# Walking a Nanobody Across a Response Regulatory Domain

The target is a response regulatory domain-containing protein from Gammaproteobacteria, and the binder is a nanobody. Residues are numbered sequentially along each chain shown.

Target sequence: MSRRIAIVEDEVAIRENYADVLRKQGYEVQTYANRKEAMSAFDLRLPNLAIIDIGLENEIDGGFTLCQSLRSMSDTLPIIFP

Starting nanobody: QVQLQESGGGLVQPGGSLRLSCTASESLSSILTMGWYRQISGKERELVARIMIASGYTDYSDSVKGRFTITRDNTKNTVYLQMNSLKRGDTAVYYCNAVIFADFRFENIWGQGTQVTVSS

A model of the two together, with the target as the first chain:
């Protein structure tokens, strides 16, 4: 069974770190640099889990803002913050 | 499960140096991040330094930038914190931390803590 994980993180080194480790664990990982990219992708197909940086796009609550938007799309999508 | 063994704490004069070590019981390749937090007496535990194991990206608190350096040695499953130009305000219990991903969750693994005391 494919386990699709989305990582939303604007710092490339952090994003690549998470993606590398999780792919080695057998997950199907898609990465996004910002809220706009993530929302566009999720409109087409939701992941099974979203990992979202809290300080996304250098905003104190950037990740929480994305989380609120995602809850309007799915109330069951697991969302975790590093 | 991953276990962490810390070493290197102690008593040092202001301006001195110490090196902390933290060895993981498993290969670092399964670990997302490792690093140190500290708890200054009467305060909450705070980030000191961490390293993203796969990418090598490092993150430091402002209070230690330029004085502390975190490095990794994957062949020894160990990360090091080199602490230079130590100040009395650096006195704290330092805890090694590792973050792993399991069962769709981040899990924090903590060491036992080691005391660092900066005093003359």
């Amino acid at each position: 069974m494919s386990r699709r994980i989305a990582i939303v993180e604007d710092e490339v080194a952090i994003r690549e770190n998470y993606a590398d480790v999780l792919r080695k664990q057998g997950y199907e990982v898609q990465t996004y640099a910002n809220r706009k990219e993530a929302m566009s992708a999720f409109d087409l197909r939701l992941p099974n889990l979203a990992i979202i940086d809290i300080g996304l796009e250098n905003e104190i609550d950037g990740g929480f803002t994305l989380c609120q938007s995602l809850r309007s799309m799915s109330d069951t999508l697991p969302i975790i913050f590093p | 499960q991953v276990q962490l063994q810390e070493s290197g704490g102690g008593l040092v004069q202001p301006g001195g140096s110490l090196r902390l070590s933290c060895t993981a019981s498993e290969s670092l390749s399964s670990i997302l991040t490792m690093g140190w937090y500290r708890q200054i007496s009467g305060k909450e535990r705070e980030l000191v330094a961490r390293i993203m194991i796969a990418s090598g990206y490092t993150d430091y608190s402002d209070s230690v930038k330029g004085r502390f350096t975190i490095t990794r040695d994957n062949t020894k499953n160990t990360v090091y914190l080199q602490m230079n130009s130590l100040k009395r305000g650096d006195t704290a219990v330092y805890y090694c931390n590792a973050v792993i991903f399991a069962d769709f969750r981040f899990e924090n693994i903590w060491g036992q803590g080691t005391q660092v005391t900066v005093s003359s």

Every structure and every binding outcome described here is computed; none has been measured.

## 1. L32I and I53T

The first mutant changes two binder residues. In CDR1, L32I replaces Leu32, whose backbone hydrogen-bonds to the target's Asn17 while its side chain rests against Tyr18 and Val21. In CDR2, I53T replaces Ile53, which makes a backbone hydrogen bond to the same Asn17.

This mutant is expected to be a stronger binder than the starting design, so both edits are carried forward. Ile32 keeps all of Leu32's contacts. Thr53 loses the hydrogen bond and only grazes Asn17, while the binder's Ser29 now touches the target's Lys24. These contacts don't clearly explain the gain, and the two edits can't be separated.

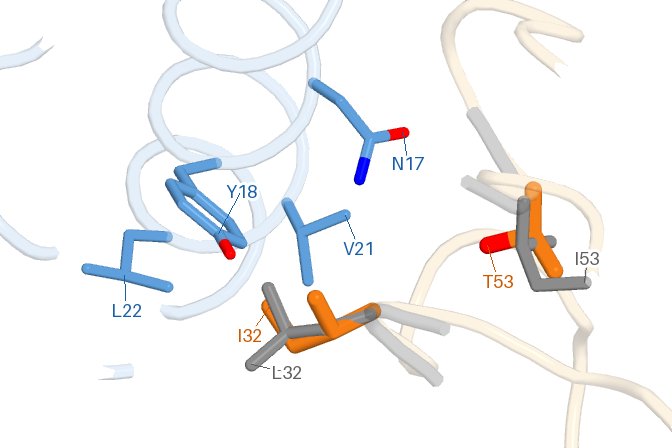
Close-up of L32I and I53T, with the old side chains gray, the new ones orange, and the target's Asn17, Tyr18, Val21 and Leu22 blue. Each close-up shows one of several predicted models, with close polar atoms joined by dashes; the text counts only contacts that most of the models share.

## 2. I32F, Y57G and F104Y

Three edits go onto the best design so far. I32F puts an aromatic ring where Ile32 meets the target's Tyr18 and Val21. Y57G removes the CDR2 side chain that lies against Ala13 and Ile14. In CDR3, F104Y adds a hydroxyl to a ring that touches Met1, Tyr27 and Leu49.

Computed binding goes down by a large margin, and none of the edits is kept. Phe32 holds the old contacts and adds Leu22, but Gly57 has no steady contact and Tyr104 keeps only Leu49. Ser55 also loses its side-chain hydrogen bond to the backbone of Ala13. The bulkier Phe32 may fit less well than isoleucine, though any of the three edits could be responsible.

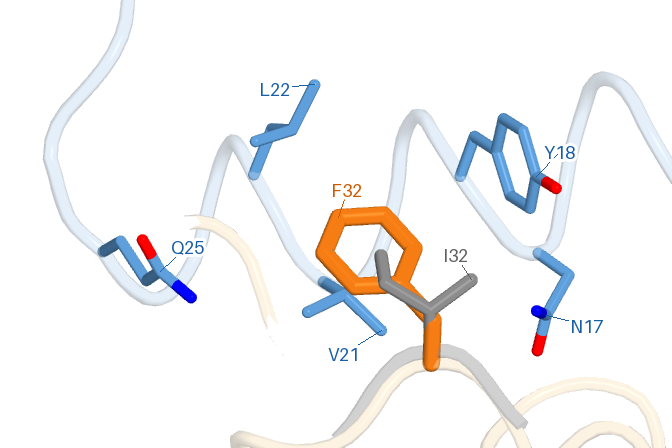
Close-up of I32F beside the target's Asn17, Tyr18, Val21, Leu22 and Gln25.

## 3. T53I, Y57F and F104L

T53I restores the starting residue at a position where Thr53 only brushes the target's Asn17. Y57F strips the hydroxyl from the ring that sits on Ala13 and Ile14. F104L swaps the CDR3 ring touching Met1, Tyr27 and Leu49 for a branched, non-aromatic side chain.

The mutant scores below the best design so far, which stays unchanged. Ile53 regains its backbone hydrogen bond to Asn17, and Phe57 keeps both of Tyr57's contacts. Leu104, however, no longer reaches Met1. A plausible inference is that leucine, being smaller and lacking a ring, covers this patch less well, but the edits were made together.

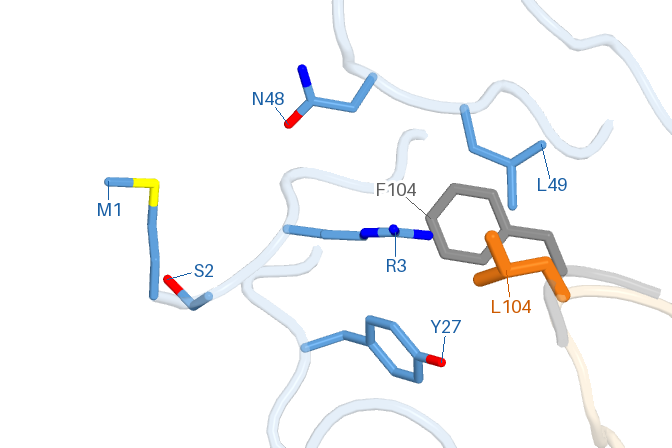
Close-up of F104L near the target's Met1, Ser2, Arg3, Tyr27, Asn48 and Leu49.

## 4. M52N, S55F and F101Q

In CDR2, M52N replaces a side chain resting on the target's Ile14 and Asn17. S55F replaces a small serine that hydrogen-bonds through its side chain to the backbone of Ala13, and through its own backbone to Asn17. In CDR3, F101Q replaces a ring surrounded by the target's Ile5, Leu22, Tyr27, Leu49 and Ile51.

The calculation strongly disfavors this mutant, and all three edits are dropped. The model can't place it reliably against the target, so there are no new contacts to read. Gln101 would bring a polar amide into a mostly nonpolar pocket, which may contribute to the loss, although the other two edits could matter as much.

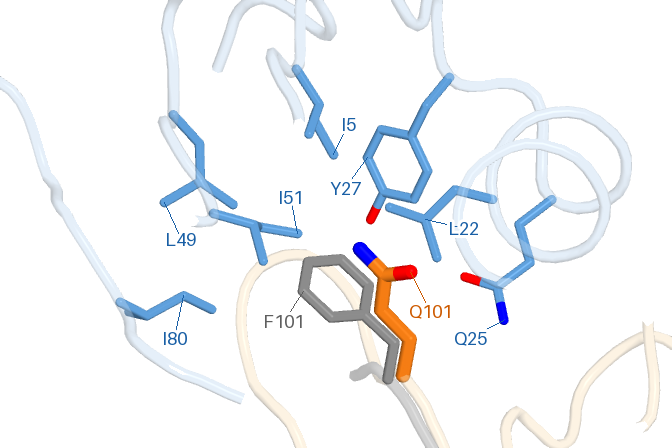
Close-up of F101Q, laid onto the earlier design's pose, near the target's Ile5, Leu22, Gln25, Tyr27, Leu49, Ile51 and Ile80.

## 5. I32W and F101D

I32W puts the largest natural side chain where Ile32 touches the target's Tyr18 and Val21 and its backbone bonds to Asn17. F101D replaces the ring held among Ile5, Leu22, Tyr27, Leu49 and Ile51 with a short, negatively charged side chain.

The result is a large predicted loss, so Ile32 and Phe101 both stay. Again the model settles on no dependable arrangement, and the new contacts can't be described. The likeliest reason is that a charged aspartate is poorly suited to nonpolar surroundings, but Trp32 changes at the same time and may share the blame.

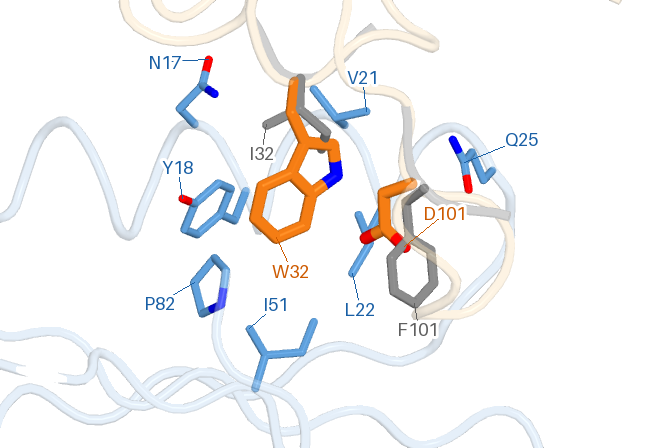
Close-up of F101D and I32W, laid onto the earlier design's pose, near the target's Asn17, Tyr18, Val21, Leu22, Gln25, Ile51 and Pro82.

## 6. F104W and F106V

Both edits fall in CDR3. F104W enlarges the ring that touches the target's Met1, Tyr27 and Leu49. F106V shrinks the ring that lies against Ile51, Ile80 and Pro82.

This mutant is expected to be a weaker binder than the best design so far, and neither edit is carried forward. Trp104 gives up Met1 but reaches Ile5 and Asn48 while keeping Tyr27 and Leu49. Val106 keeps only Ile80. Elsewhere, Ser55 loses its side-chain hydrogen bond to Ala13, while Ser29 and Thr53 gain backbone hydrogen bonds to Gln25 and Asn17. The smaller valine probably leaves its patch less covered, though the pairing hides what Trp104 does alone.

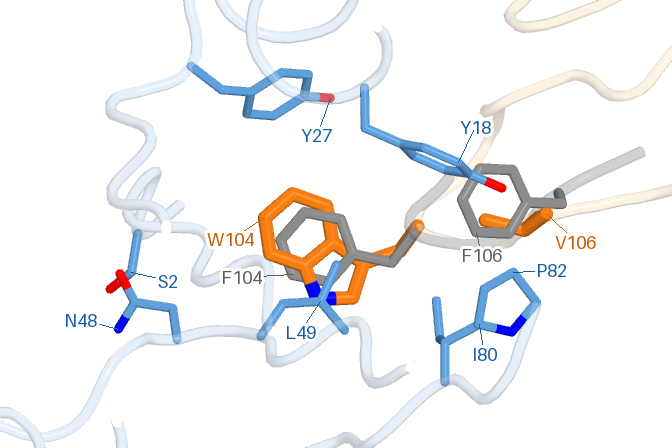
Close-up of F104W and F106V near the target's Ser2, Tyr18, Tyr27, Asn48, Leu49, Ile80 and Pro82.

## 7. Y57A and R105M

Y57A cuts the CDR2 ring resting on the target's Ala13 and Ile14 down to a methyl group. R105M swaps a charged CDR3 side chain, which has only slight contact with Ile80, for an uncharged one.

Computed binding stays about level, so the best design so far is retained without these edits. Ala57 has just a slight contact with Ala13, Met105 meets Ile80 as lightly as Arg105 did, and Ser29 loses Lys24. The contacts alone would suggest a loss. Perhaps Tyr57 contributes little to the prediction, or R105M offsets its removal; this pair can't tell us which.

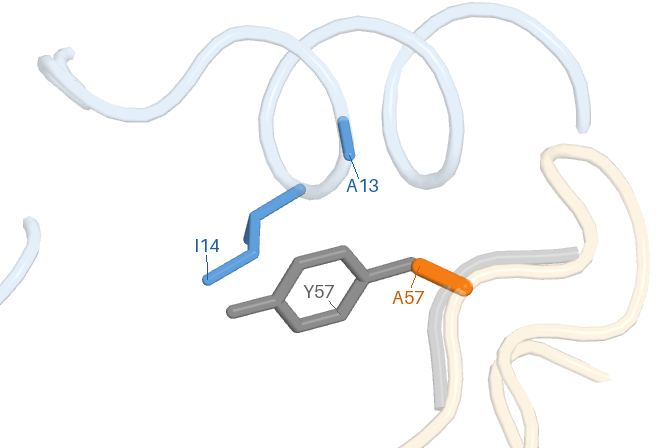
Close-up of Y57A beside the target's Ala13 and Ile14.

## 8. S30R, F101G and R105G

S30R puts a long, positively charged side chain in CDR1, where Ser30 makes slight contact with the target's Val21 and Gln25. F101G deletes the side chain that meets Ile5, Leu22, Tyr27, Leu49 and Ile51. R105G removes the arginine that lightly meets Ile80.

The mutant scores far below the best design so far, and nothing is kept. No believable placement emerges, so its contacts remain unknown. Glycine has no side chain with which to fill the space Phe101 occupies, a probable contributor to the loss, but three simultaneous edits prevent a firm assignment.

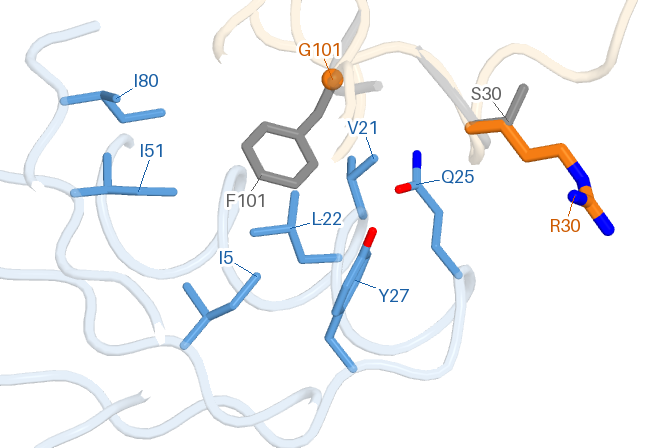
Close-up of F101G and S30R, laid onto the earlier design's pose, near the target's Ile5, Val21, Leu22, Gln25, Tyr27, Ile51 and Ile80.

## 9. S29R and T53Q

S29R places a positive charge in CDR1, where Ser29 touches the target's Lys24. T53Q lengthens the polar side chain that grazes Asn17.

The calculation disfavors the pair, and the best design so far keeps Ser29 and Thr53. Arg29 no longer makes its contact with Lys24, touching Val21 and Gln25 only lightly, while Gln53 meets Asn17 as faintly as threonine did. Arginine and lysine are both positively charged, so repulsion is a reasonable explanation, although T53Q may add to the loss.

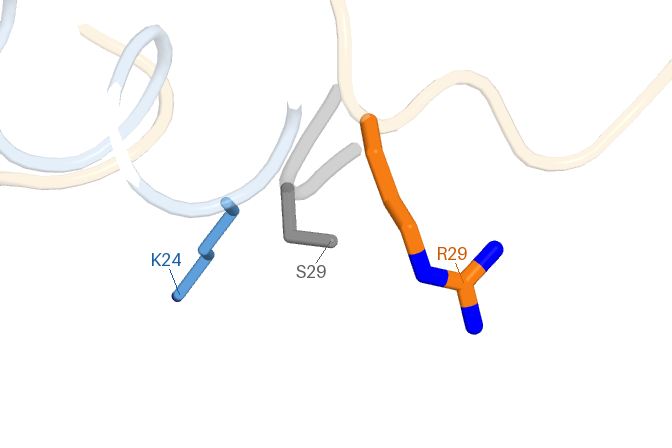
Close-up of S29R near the target's Lys24.

## 10. F101A and F104M

F101A trims the CDR3 ring that touches the target's Ile5, Leu22, Tyr27, Leu49 and Ile51 to a methyl group. F104M replaces the neighboring ring, in contact with Met1, Tyr27 and Leu49, with a flexible nonpolar chain.

A large predicted loss follows, and both phenylalanines stay. Ala101 retains only faint contact with Leu22 and Gln25. Met104 loses Met1 but touches Ile5, Tyr27, Asn48 and Leu49, and Phe106 gains Tyr18. Since Met104 still makes broad contact, the space vacated at position 101 is the more likely problem, though the edits aren't isolated.

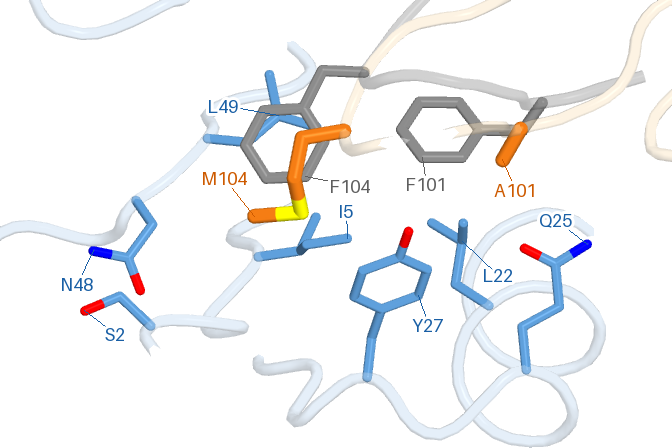
Close-up of F104M and F101A near the target's Ser2, Ile5, Leu22, Gln25, Tyr27, Asn48 and Leu49.

## 11. S29T, Y57P and F106A

S29T adds a methyl group to the CDR1 residue touching the target's Lys24. Y57P replaces the ring on Ala13 and Ile14 with a compact, rigid residue. F106A removes the CDR3 ring that covers Ile51, Ile80 and Pro82.

This mutant is predicted to be a much weaker binder, and no edit survives. Thr29 has faint contact with Val21 and Lys24, Pro57 keeps Ala13 but not Ile14, and Ala106 retains only a slight touch on Ile80. Phe104 gains Asn48, while Phe101 loses Ile51. Alanine is probably too small to replace Phe106, though the other edits may also contribute.

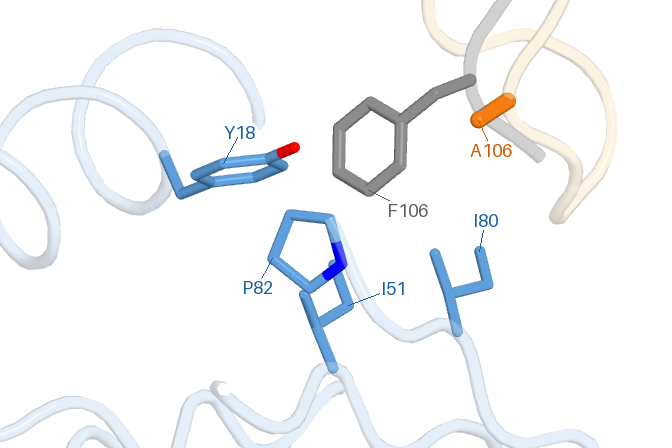
Close-up of F106A near the target's Tyr18, Ile51, Ile80 and Pro82.

## 12. I32F and Y57G

This mutant repeats two edits seen earlier, now without F104Y. I32F again replaces the isoleucine on the target's Tyr18 and Val21, and Y57G again removes the ring on Ala13 and Ile14.

Computed binding goes down sharply once more, so the best design so far still stands. Phe32 keeps the backbone hydrogen bond to Asn17 and adds Leu22, Gly57 makes no steady contact, and Phe101 trades Ile5 and Ile51 for Ile80. The comparison shows that this pair is enough for a large predicted loss without F104Y. Because Y57A was tolerated alongside R105M, losing the Tyr57 ring may not be the whole story; the bulk of Phe32 could matter too.

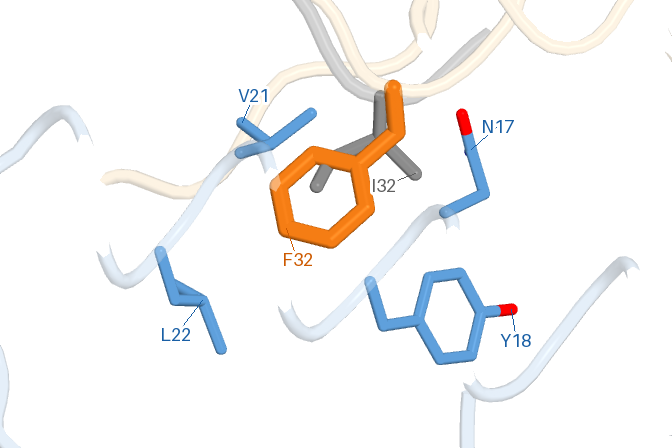
Close-up of I32F beside the target's Asn17, Tyr18, Val21 and Leu22.

## 13. A54I, Y57W and F104W

A54I enlarges a small CDR2 residue that touches the target's Asn17 and hydrogen-bonds to it through its backbone. Y57W enlarges the ring on Ala13 and Ile14. F104W returns, this time with Phe106 intact, replacing the ring on Met1, Tyr27 and Leu49.

The calculation favors this mutant, and all three edits join the best design so far. Ile54 keeps its backbone hydrogen bond to Asn17, and its side chain now meets Asp20 and Val21. Trp57 holds the same two contacts as tyrosine. Trp104 touches Arg3, Ile5, Tyr27, Asn48 and Leu49. Met52 and Phe106 both gain Tyr18, while Phe101 loses Ile51. The larger nonpolar surface likely helps, but the gain belongs to the trio.

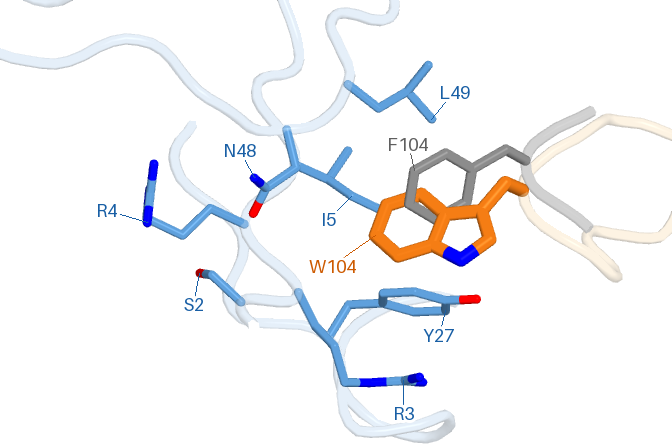
Close-up of F104W near the target's Ser2, Arg3, Arg4, Ile5, Tyr27, Asn48 and Leu49.

## 14. I54F, W57L and F106I

I54F puts a ring where Ile54 meets the target's Asp20 and Val21. W57L replaces the indole on Ala13 and Ile14 with a smaller chain. F106I replaces the ring that now touches Tyr18, Ile51, Ile80 and Pro82.

The mutant scores far below the best design so far, and all three edits are rejected. With no reliable pose, the new contacts can't be compared. Ile106 is nonpolar but lacks an aromatic ring, which may weaken its cover of this patch; the other edits could be equally important.

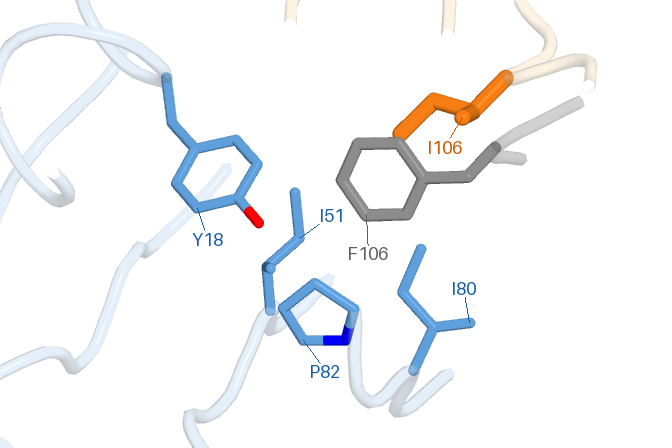
Close-up of F106I, laid onto the earlier design's pose, near the target's Tyr18, Ile51, Ile80 and Pro82.

## 15. S29D, I54P and F106I

S29D introduces a negative charge where Ser29 now has only slight contact with the target's Val21 and Lys24. I54P replaces the isoleucine on Asp20 and Val21, whose backbone also bonds to Asn17. F106I again removes the ring from the patch formed by Tyr18, Ile51, Ile80 and Pro82.

Another large predicted loss results, leaving the best design so far as it was. The model offers no trustworthy complex to inspect. Aspartate could in principle attract Lys24, but any such benefit doesn't rescue the mutant. The loss of aromatic Phe106 is again a candidate cause, with I54P equally unresolved.

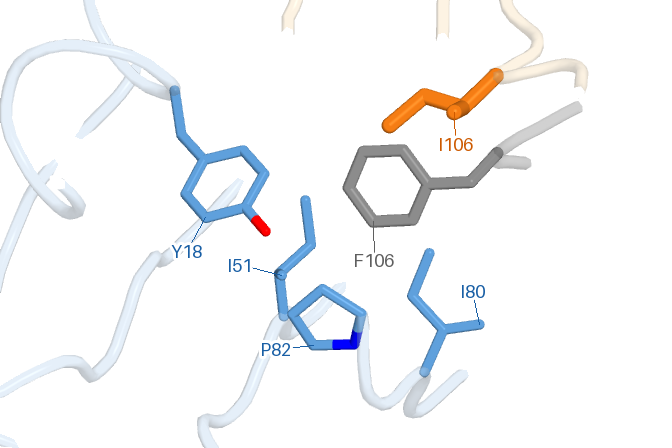
Close-up of F106I, laid onto the earlier design's pose, with the target's Tyr18, Ile51, Ile80 and Pro82.

## 16. I54A, A102S and W104Y

I54A restores the small residue used earlier, in place of the side chain on the target's Asp20 and Val21. A102S changes a CDR3 residue with no steady target contact. W104Y shrinks the indole touching Arg3, Ile5, Tyr27, Asn48 and Leu49.

The mutant is expected to be a far weaker binder, and none of its edits is kept. The whole binder shifts in the model: Ala54 lies lightly near Pro78, Tyr104 only skims Tyr18, and Ser102 still has no steady contact. Trp57 loses Ile14, and Phe101 loses Ile5 and its backbone hydrogen bond to Gln25. Reduced side-chain size at positions 54 and 104 may loosen the original arrangement, but their effects can't be split.

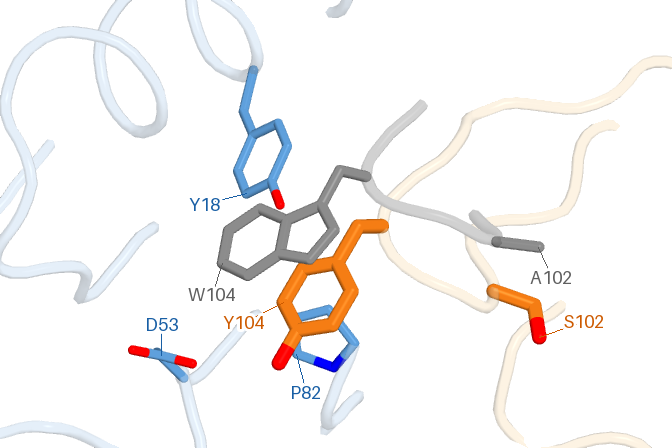
Close-up of W104Y and A102S, with the old binder laid onto the new pose, near the target's Tyr18, Asp53 and Pro82.

## 17. S30A and S55R

S30A removes a hydroxyl from a residue in slight contact with the target's Val21 and Gln25. S55R replaces the small serine whose side chain hydrogen-bonds to the backbone of Ala13, and whose backbone hydrogen-bonds to Asn17, with a long, positively charged residue.

Computed binding falls steeply, so Ser30 and Ser55 remain. Ala30 keeps the same faint contacts. Arg55 forms salt bridges with Glu16 and Asp20, touches Asn17 and keeps the backbone hydrogen bond there, but the link to Ala13 is gone and Met52 loses Tyr18. The new charge pairs evidently don't compensate in the model; arginine's size may be a poor match for a site that suits serine.

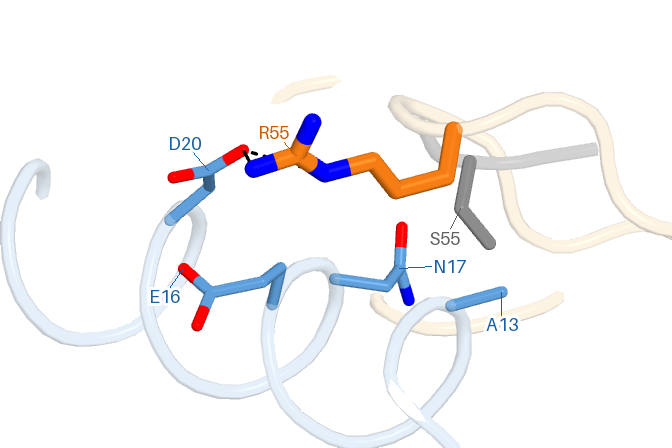
Close-up of S55R near the target's Ala13, Glu16, Asn17 and Asp20.

## 18. I32L, I54G and W104F

I32L and W104F restore starting residues. The first sits against the target's Tyr18 and Val21, the second against Arg3, Ile5, Tyr27, Asn48 and Leu49. I54G removes the side chain meeting Asp20 and Val21.

The calculation disfavors the mutant by a wide margin, and the best design so far is unchanged. Leu32 reproduces Ile32's contacts. Gly54 keeps only the backbone hydrogen bond to Asn17, and Phe104 retains just Tyr27 and Leu49. Phe106 exchanges Tyr18 for Phe81. Lost side-chain cover at positions 54 and 104 is a sensible explanation, without showing which matters more.

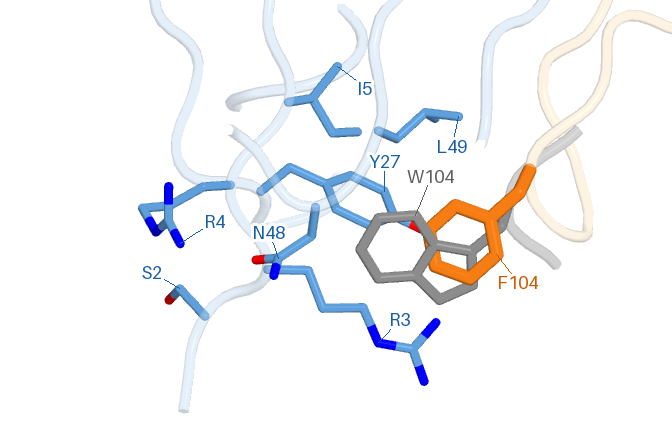
Close-up of W104F near the target's Ser2, Arg3, Arg4, Ile5, Tyr27, Asn48 and Leu49.

## The final design

The overall best is the mutant from section 13. It carries L32I, I53T, A54I, Y57W and F104W, and is predicted to bind far better than the starting design. Confidence in its modelled interface is moderate.

Final nanobody: QVQLQESGGGLVQPGGSLRLSCTASESLSSIITMGWYRQISGKERELVARIMTISGWTDYSDSVKGRFTITRDNTKNTVYLQMNSLKRGDTAVYYCNAVIFADWRFENIWGQGTQVTVSS

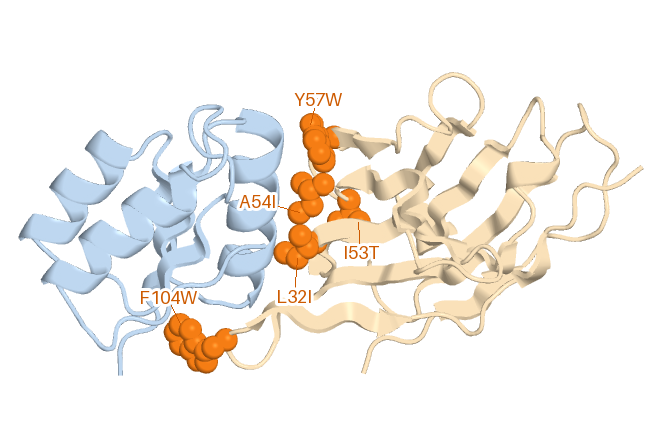
The whole final complex, with the target pale blue, the binder pale orange, and the side chains that differ from the start shown as orange spheres.

## What this target wants from a binder

The predictions favor a broad nonpolar surface built from CDR3, supported by closely fitted CDR1 and CDR2 residues. Phe101 is central, meeting the target's Ile5, Leu22, Tyr27 and Leu49. Every mutant replacing it, whether with a polar, charged or smaller residue, shows a large predicted loss, though always alongside other edits. Phe106 also looks best left aromatic: valine, alanine and isoleucine all accompany losses. At position 104, tryptophan belongs to the winning combination, but it also appears in a losing mutant with F106V, so its benefit depends on context or remains hidden by its partners.

Near the target's Asn17, the predictions favor isoleucine at positions 32 and 54, with small Ser55 reaching Ala13. Larger residues at 55 accompany large losses, even when arginine gains salt bridges. Position 57 is less clear: tryptophan is in the best design, yet alanine was tolerated with R105M. Thr53 is also part of the best design, but its own contribution isn't isolated.

What the predictions advise against is placing polar or charged groups at position 101, shrinking the ring at 106, crowding Ser55, or adding positive charge beside the target's Lys24. Since most edits were tested in groups, these are starting hypotheses, best checked one edit at a time.